# Mutating an antibody Fv against a DUF4258 protein

The target is a DUF4258 domain-containing protein from Thiocapsa imhoffii.

Target sequence: MRDCKIRPPFSLSCRRGADSLSRASEASGSGLAMDFILTDHANKRCLKRRIQVDWIRQALQHPARIESDAEDDSLVHVLYPVPERVFRILRVIYNETVDPVSIVTAYFDDEVTDL

Starting Fv, with VH and VL each numbered sequentially: VH: QVQLQESGPGLVKPSQTLSLTCTVSGGSISSRDYDWSWIRQPPGKGLEWIGVIFFLGATDYSPSLKSRVSISWDTSKNQFSLKLSSVTPADTAVYYCARDDTEILGVGLDYWGQGTMVTVSS VL: QSALTQPPSVSGTPGQSVTISCAGANNDVGYLEYVSWYQQLPGTAPKLMIYKVSERPSGIPDRFSGSKSGNTASLTISGLQAEDEADYYCASLDDLDAVVFGTGTKLTVL

Modelled complex:
Amino acid sequence: MRDCKIRPPFSLSCRRGADSLSRASEASGSGLAMDFILTDHANKRCLKRRIQVDWIRQALQHPARIESDAEDDSLVHVLYPVPERVFRILRVIYNETVDPVSIVTAYFDDEVTDL
Amino acid sequence: QVQLQESGPGLVKPSQTLSLTCTVSGGSISSRDYDWSWIRQPPGKGLEWIGVIFFLGATDYSPSLKSRVSISWDTSKNQFSLKLSSVTPADTAVYYCARDDTEILGVGLDYWGQGTMVTVSS
Amino acid sequence: QSALTQPPSVSGTPGQSVTISCAGANNDVGYLEYVSWYQQLPGTAPKLMIYKVSERPSGIPDRFSGSKSGNTASLTISGLQAEDEADYYCASLDDLDAVVFGTGTKLTVL
């Protein structure tokens, strides 16, 4: 069986503010990167759930698993074990149909046991 | 103006599953602005958070109850529900549903149901 | 992590100020970053009185105030009134983002 890898070429960029995008500088040398949008509402949810934007950036750059949403074809789930939280699994859900991609939500999914 | 109301049987036998429903009026439970929690209070004792359901049907549970609890919703009926399996008399409590406003950092349980007493007894 | 620790009871006379403390476990400062406070009158559901350490929802009198120092949050009720007699709970998130309530404090107005 062939090794099938789906790796988005992300360079994360996040803007802050009421309607702003959060942007990070390009992290790797010759690799191209895609920005992501963290709207003011999505940012406030991350603050409430105590999720750092850097963990979202790392999840997009180094996903341990990528899943399709069961009900909405526009949504993609990425799973990333966060070392700073004793490798709890962060689930990041984003809309792939817009450019840059839009972070819809993120949370620690402690039900995931098969990474 | 949002209102929450608990419903379900007031008496449950040991080893059975406690099942409660919270009906929400005055707002949509599927809104990304709010999380929806269950809390209980044994007679004469303090408050204990059970779990939450939030945007896209995601759930999170108290570690002490996680193995026995399930929270789900039916967004077409604007209801969310609690199931607690294998109950014992220690699960006797007033059960509350409550809304948690995501704009409130930390714990922002701003609207509560009136509570419903559930007794676990033979 | 255990519940947030509160004194079991406090008392005061009308017009005085009382303070109710809420302490996290040793060095759990992040648990008290955004403490909220709830009042529970006898036979009723809890009511949100303070959020984000010191913010009052609309309709809450300014004689209710909150503060935090180190690993301890405080609710202060000034100008104490008979209707303030109730149970009071603090709440915060633990390191797993679970909601943790304090042990509760019965306030008696003498």

Every structure and outcome here is a computed prediction, and none has been checked by experiment.

## VL D97W

In silico, VL D97W should sharply lower affinity for the target. The aspartate, in CDR-L3, forms salt bridges with target R50, R85 and R88. Tryptophan brings bulk and no charge to this arginine cluster, and the mutant has no reliable pose. The starting design remains the incumbent.

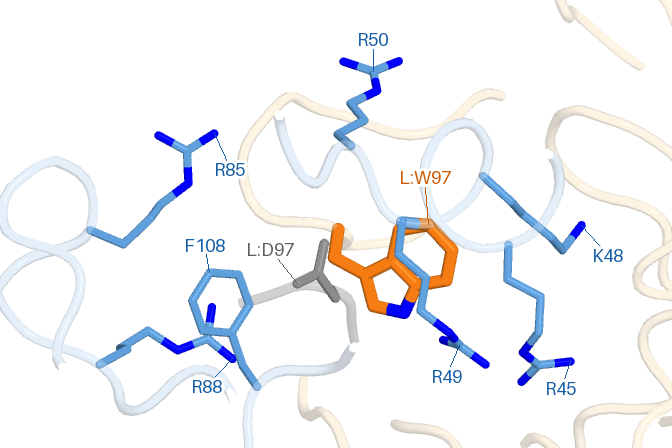
VL D97W near target R50, R85 and R88, with the old side chain gray, the new one orange and target residues blue. Only one of the repeated predictions is pictured each time, with dashes for its possible hydrogen bonds; some don't hold up in repeat predictions, and the text doesn't count them.

## VH A58N

Swap in VH A58N and the Fv ends up a stronger predicted binder. Both alanine and asparagine rest against target Y107 from CDR-H2. Nearby, VH F55 gains contact with target R45, while VH F54 leaves Y107. The larger side chain may settle the loop differently, though the contacts offer no clear explanation. This mutant becomes the incumbent.

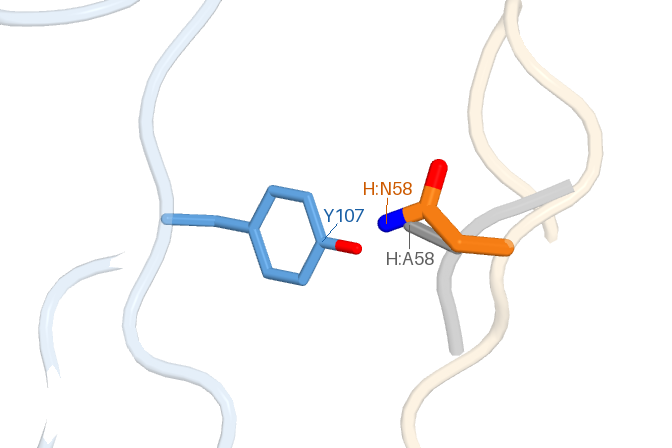
VH A58N beside target Y107.

## VH G108W

It would seem that VH G108W leaves predicted affinity far lower. Tryptophan, like the CDR-H3 glycine it replaces, only grazes target K48. Elsewhere, VH R32 loses its backbone hydrogen bond to target R45, and VH E103 its salt bridge to target K44. Packing shifts too, with more gained than lost, but the bulky ring probably disturbs the loops' polar contacts. The incumbent stays.

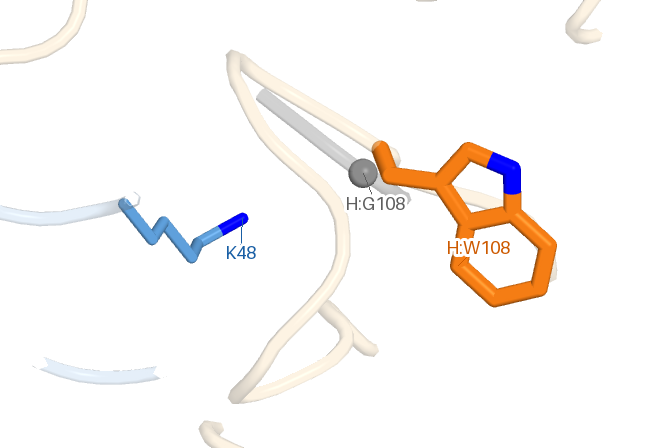
VH G108W beside target K48.

## VL Y34E, L93Y and D97W

The VL Y34E, L93Y and D97W mutant is scored against the incumbent, and its predicted binding is judged much worse. VL Y34 originally brushes target L47 and R50, and VL L93 brushes target K48, R49 and R50. No dependable pose emerges. D97W, which removes salt bridges, is very costly alone, so we learn little about its companions.

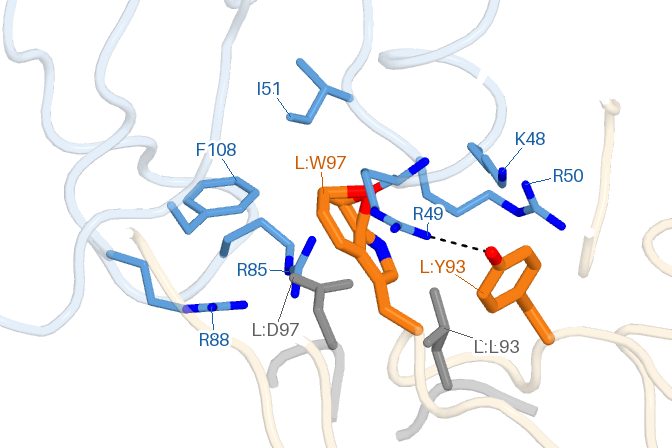
VL D97W and L93Y near target K48, R49, R50, R85 and R88.

## VH L56F

For VH L56F, the prediction is essentially no change from the incumbent. The CDR-H2 leucine lightly touches target I93, V104 and T105. Phenylalanine packs against them and reaches target L75 as well. This largely hydrophobic patch seems to accept a ring without rewarding the extra contact, so leucine stays.

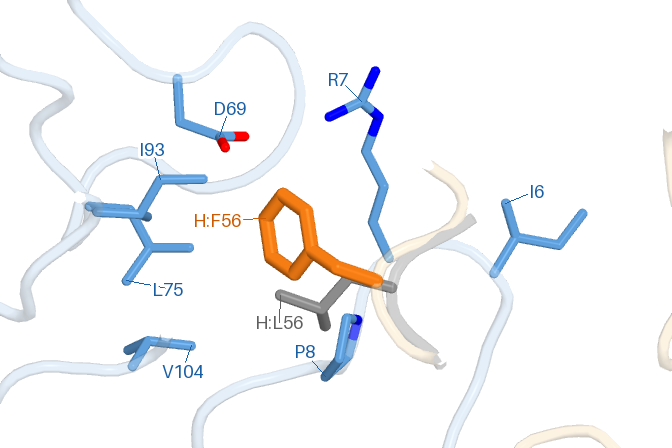
VH L56F near target L75, I93 and V104, with the old binder laid onto the new pose.

## VH L105Y and G108A

In silico, VH L105Y with G108A should greatly reduce affinity. In CDR-H3, the leucine lies against target L47 and K48, whereas tyrosine lies against K44 and L47. The alanine loses glycine's faint contact with K48, and VH I104 loses its backbone hydrogen bond to that lysine. A loosened hold on K48 could explain the drop, but either mutation might be responsible. Neither is kept.

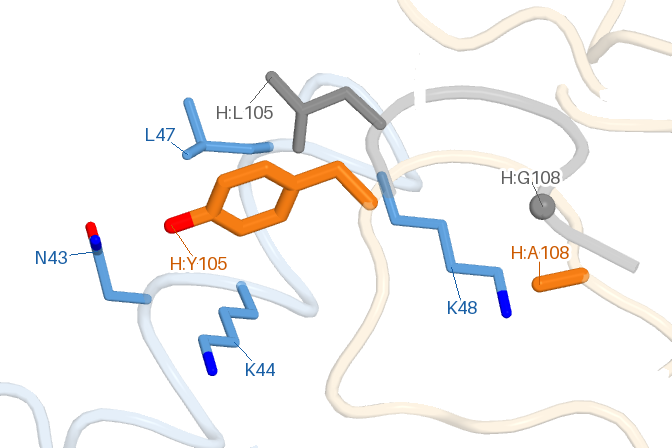
VH L105Y and G108A near target K44, L47 and K48.

## VH D100M

Swap in VH D100M and the Fv is expected to bind far more weakly. This CDR-H3 aspartate forms a salt bridge with target K48. Neutral methionine cannot replace it, and the mutant yields no trustworthy pose. That suggests the charge pair is an anchor, and the aspartate stays.

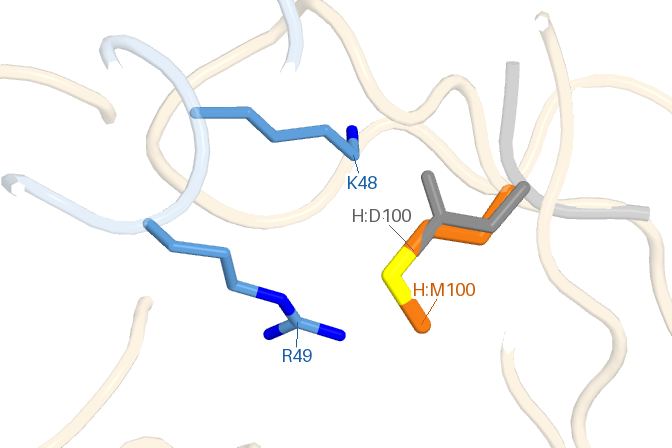
VH D100M near target K48 and R49, with the mutant laid onto the earlier design's pose.

## VH D100E, VH E103D and VL Y34V

It would seem that VH D100E, VH E103D and VL Y34V together leave modelled affinity much lower. In the incumbent, VH D100 pairs with target K48, VH E103 pairs with target K44, and VL Y34 skims target L47 and R50. Both acids keep their charge but change length, yet the mutant cannot be placed with confidence. Reach may matter as well as charge, although losing the tyrosine could also be the cause. All are dropped.

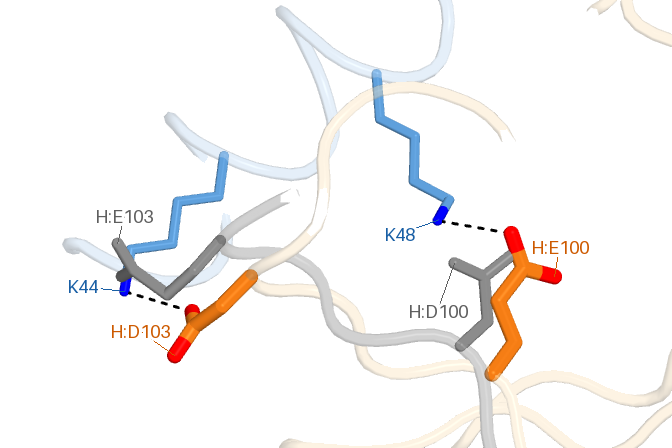
VH E103D and D100E beside target K44 and K48.

## VL D97R

The VL D97R mutant is compared with the incumbent, and its computed binding comes out far worse. A positive charge replaces the acid that pairs with target R50, R85 and R88, and no convincing pose results. Repulsion is plausible, but neutral tryptophan fares badly too, so the shared problem is probably the loss of a small acid.

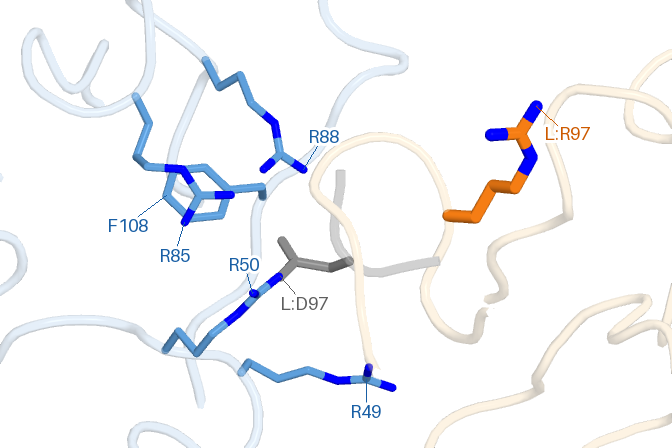
VL D97R near target R50, R85 and R88, with the mutant laid onto the earlier design's pose.

## VH D33Y and G108E

For VH D33Y with G108E, the prediction is a large regression from the incumbent. VH D33, in CDR-H1, hydrogen-bonds to target H41, and VH G108 sits at the edge of target K48. An acid near a lysine sounds attractive, but the mutant's pose is unresolved. The loss of the H41 bond or crowding at the glycine could be to blame, and neither mutation is retained.

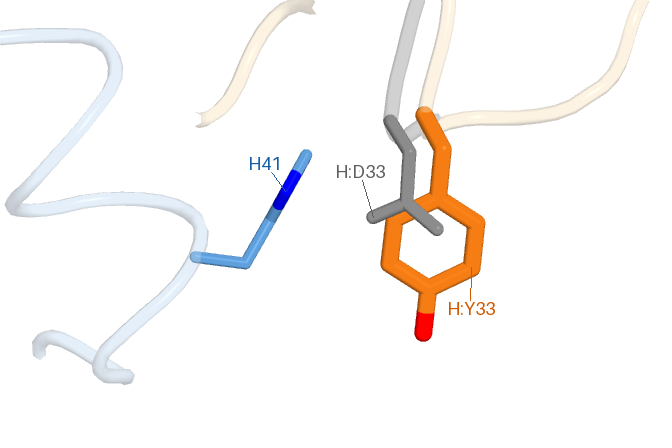
VH D33Y beside target H41.

## VH V52E and D100Q

In silico, VH V52E with D100Q should weaken binding severely. VH V52, in CDR-H2, has no lasting target contact, while VH D100 pairs with target K48. Glutamine can hydrogen-bond but lacks the charge, and there is no reliable pose. This echoes D100M, though the new glutamate may do harm of its own. The incumbent holds.

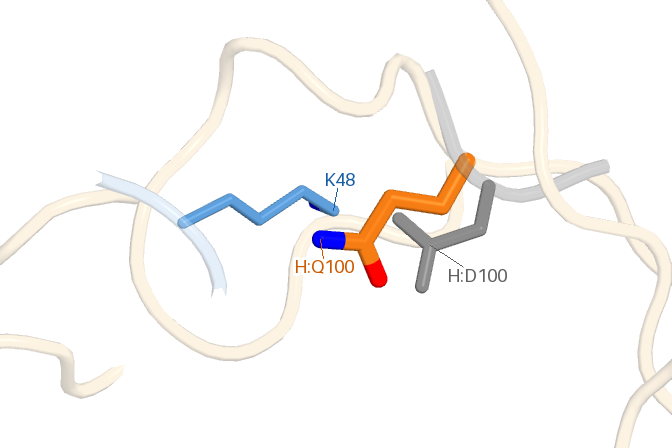
VH D100Q beside target K48, with the mutant laid onto the earlier design's pose.

## VH F55L, VH G108Y and VL D95E

Swap in VH F55L, VH G108Y and VL D95E, and the Fv ends up a much weaker predicted binder. VH F55 had been packing against target R45, V104 and T105, and VL D95 making backbone hydrogen bonds with target R85 and R88. The new pose is too uncertain to read. Tyrosine in place of the glycine near target K48 recalls G108W, but no mutation can be singled out, and all are discarded.

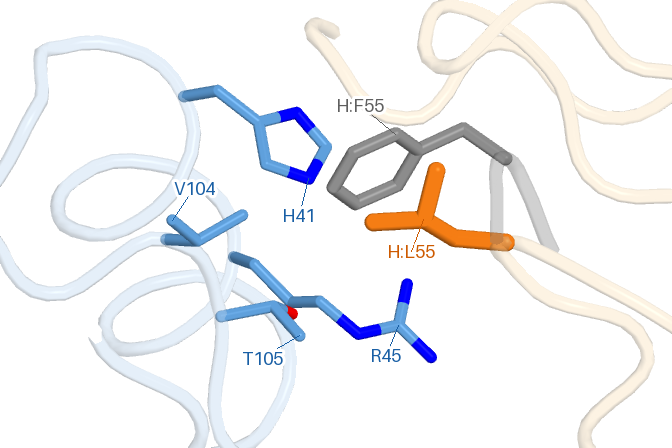
VH F55L near target H41, R45, V104 and T105.

## VH L56I, VH G106I and VL Y34L

It would seem that VH L56I, VH G106I and VL Y34L leave expected affinity far lower. VH L56 only skims the patch around target I93, and VL Y34 the area by target L47 and R50. VH G106, however, makes a backbone hydrogen bond to target K48. Branched isoleucine may prevent the loop shape that bond needs, but with no credible pose and simultaneous changes, this is a guess. The incumbent stays.

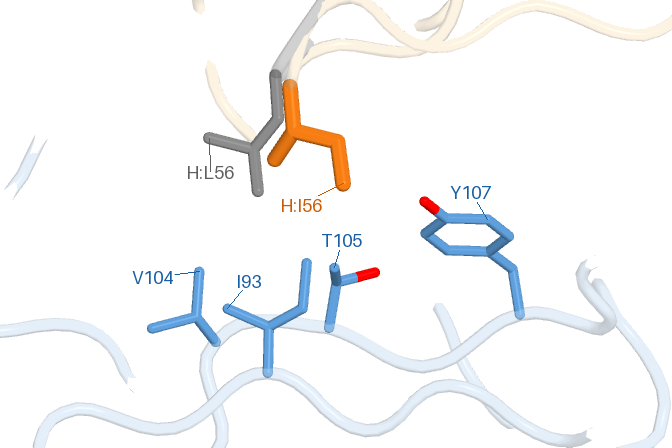
VH L56I near target I93, V104, T105 and Y107, with the mutant laid onto the earlier design's pose.

## VH T102I and E103D

The VH T102I and E103D mutant is scored against the incumbent, and its predicted binding is judged better. In CDR-H3, threonine packs against target R45 and K48, whereas isoleucine packs against K44 and R45. The shorter acid keeps both the packing and the salt bridge with K44, and VL G30 gains a backbone hydrogen bond to target R50.

Isoleucine may suit the greasy stems of lysine and arginine, though the mutations share the credit. E103D is evidently acceptable here, which points to D100E or Y34V in its earlier combination. This mutant becomes the incumbent.

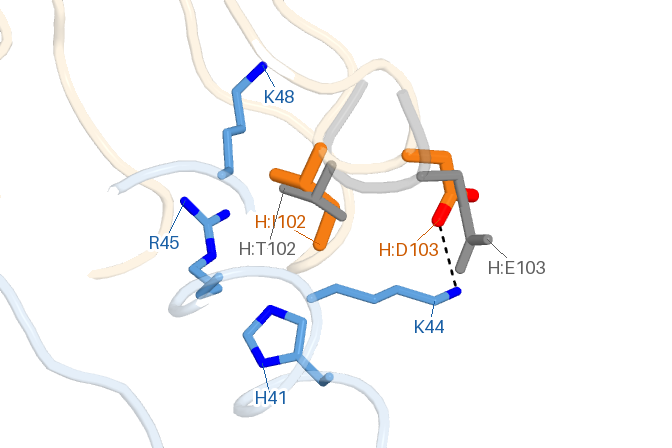
VH T102I and E103D near target H41, K44, R45 and K48.

## VH R32E, F54E and D60K

For VH R32E, F54E and D60K, the prediction is an improvement on the incumbent. VH F54 packs against target R49, while its replacement packs against R45 and forms salt bridges with both arginines. In CDR-H1, VH E32 keeps the old packing and backbone hydrogen bond with target H41 but loses the bond to R45. VH K60 trades aspartate's salt bridge with target R49 for one with target D110, though it sits near the like charge of target R88.

Around them, VH D35 picks up a salt bridge to target R49, and VH I102 reaches target H41. VH F55 and I102 leave target R45, and VH D103 loses its salt bridge to target K44. Better charge matching likely outweighs these losses, although no mutation is tested alone. All are carried into the new incumbent.

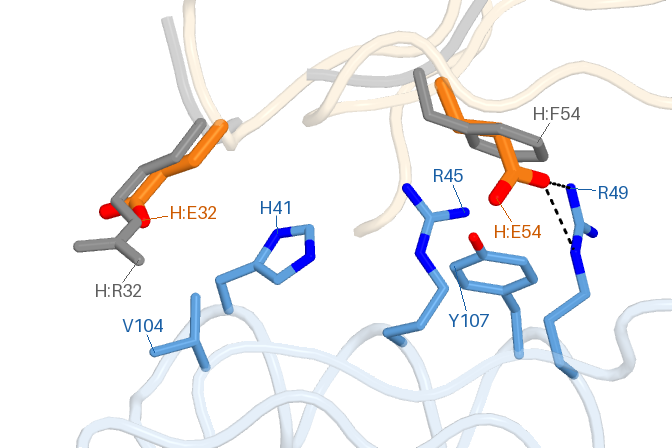
VH F54E and R32E near target H41, R45 and R49.

## VL D95G

In silico, VL D95G should leave affinity about the same. Glycine gives up this CDR-L3 aspartate's salt bridge with target R85 but preserves the backbone hydrogen bond to it. The side chain therefore appears dispensable, unlike that of VL D97. With nothing gained, the incumbent stays.

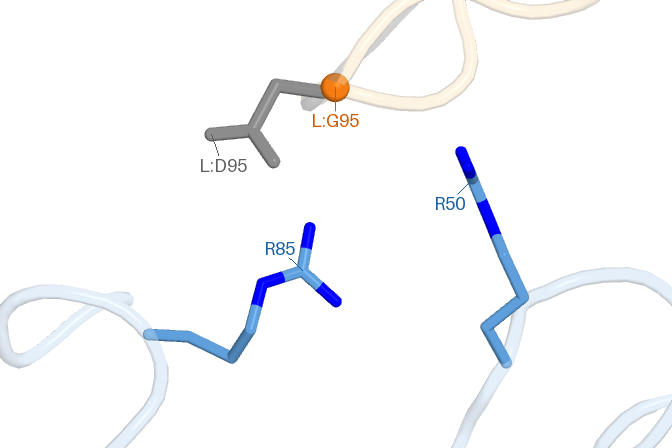
VL D95G near target R50 and R85.

## VH L105M

Swap in VH L105M and the Fv is predicted to bind much like the incumbent. Leucine and methionine both lie against target L47, suggesting that either medium-sized hydrophobic side chain serves. Leucine is retained.

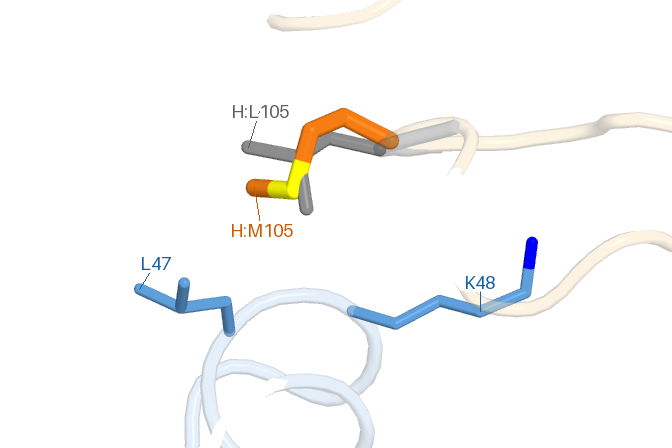
VH L105M near target L47 and K48.

## The resulting design

The best design carries VH R32E, F54E, A58N, D60K, T102I and E103D, with VL unchanged. Its modelled interface is confident, and it is predicted to bind far better than the starting Fv.

Final sequence: VH: QVQLQESGPGLVKPSQTLSLTCTVSGGSISSEDYDWSWIRQPPGKGLEWIGVIEFLGNTKYSPSLKSRVSISWDTSKNQFSLKLSSVTPADTAVYYCARDDIDILGVGLDYWGQGTMVTVSS VL: QSALTQPPSVSGTPGQSVTISCAGANNDVGYLEYVSWYQQLPGTAPKLMIYKVSERPSGIPDRFSGSKSGNTASLTISGLQAEDEADYYCASLDDLDAVVFGTGTKLTVL

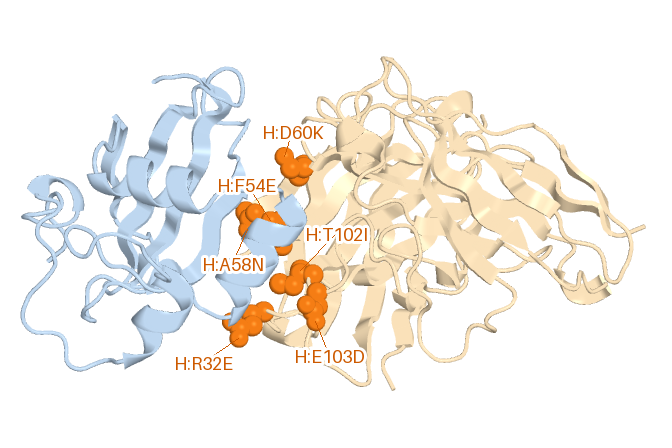
The whole final complex, with the target pale blue, the binder pale orange and side chains that differ from the start as orange spheres.

## What this target wants

The predictions favor acids placed precisely against the target's basic stretch from K44 to R50. The clearest needs are aspartate at VH 100 for target K48, and at VL 97 for target R50. VH D35 and E54 meet target R45 and R49. The target's acidic D110 and E111 take the opposite charge, supplied by VH K60 and K66.

They also favor preserving the CDR-H3 backbone, where VH D101, I104 and G106 hydrogen-bond to target K48. Moderate hydrophobic side chains suit VH I102 against target H41, K44 and K48, and VH L105 against target L47. Asparagine is preferred to alanine at VH 58, beside target Y107. VH 56 accepts leucine or phenylalanine, and VL 95 can do without its charge.

Avoid removing the anchoring aspartates or putting bulk at VH G108. Be cautious with VH G106 and VL Y34, whose replacements appear only in combinations predicted to bind much worse.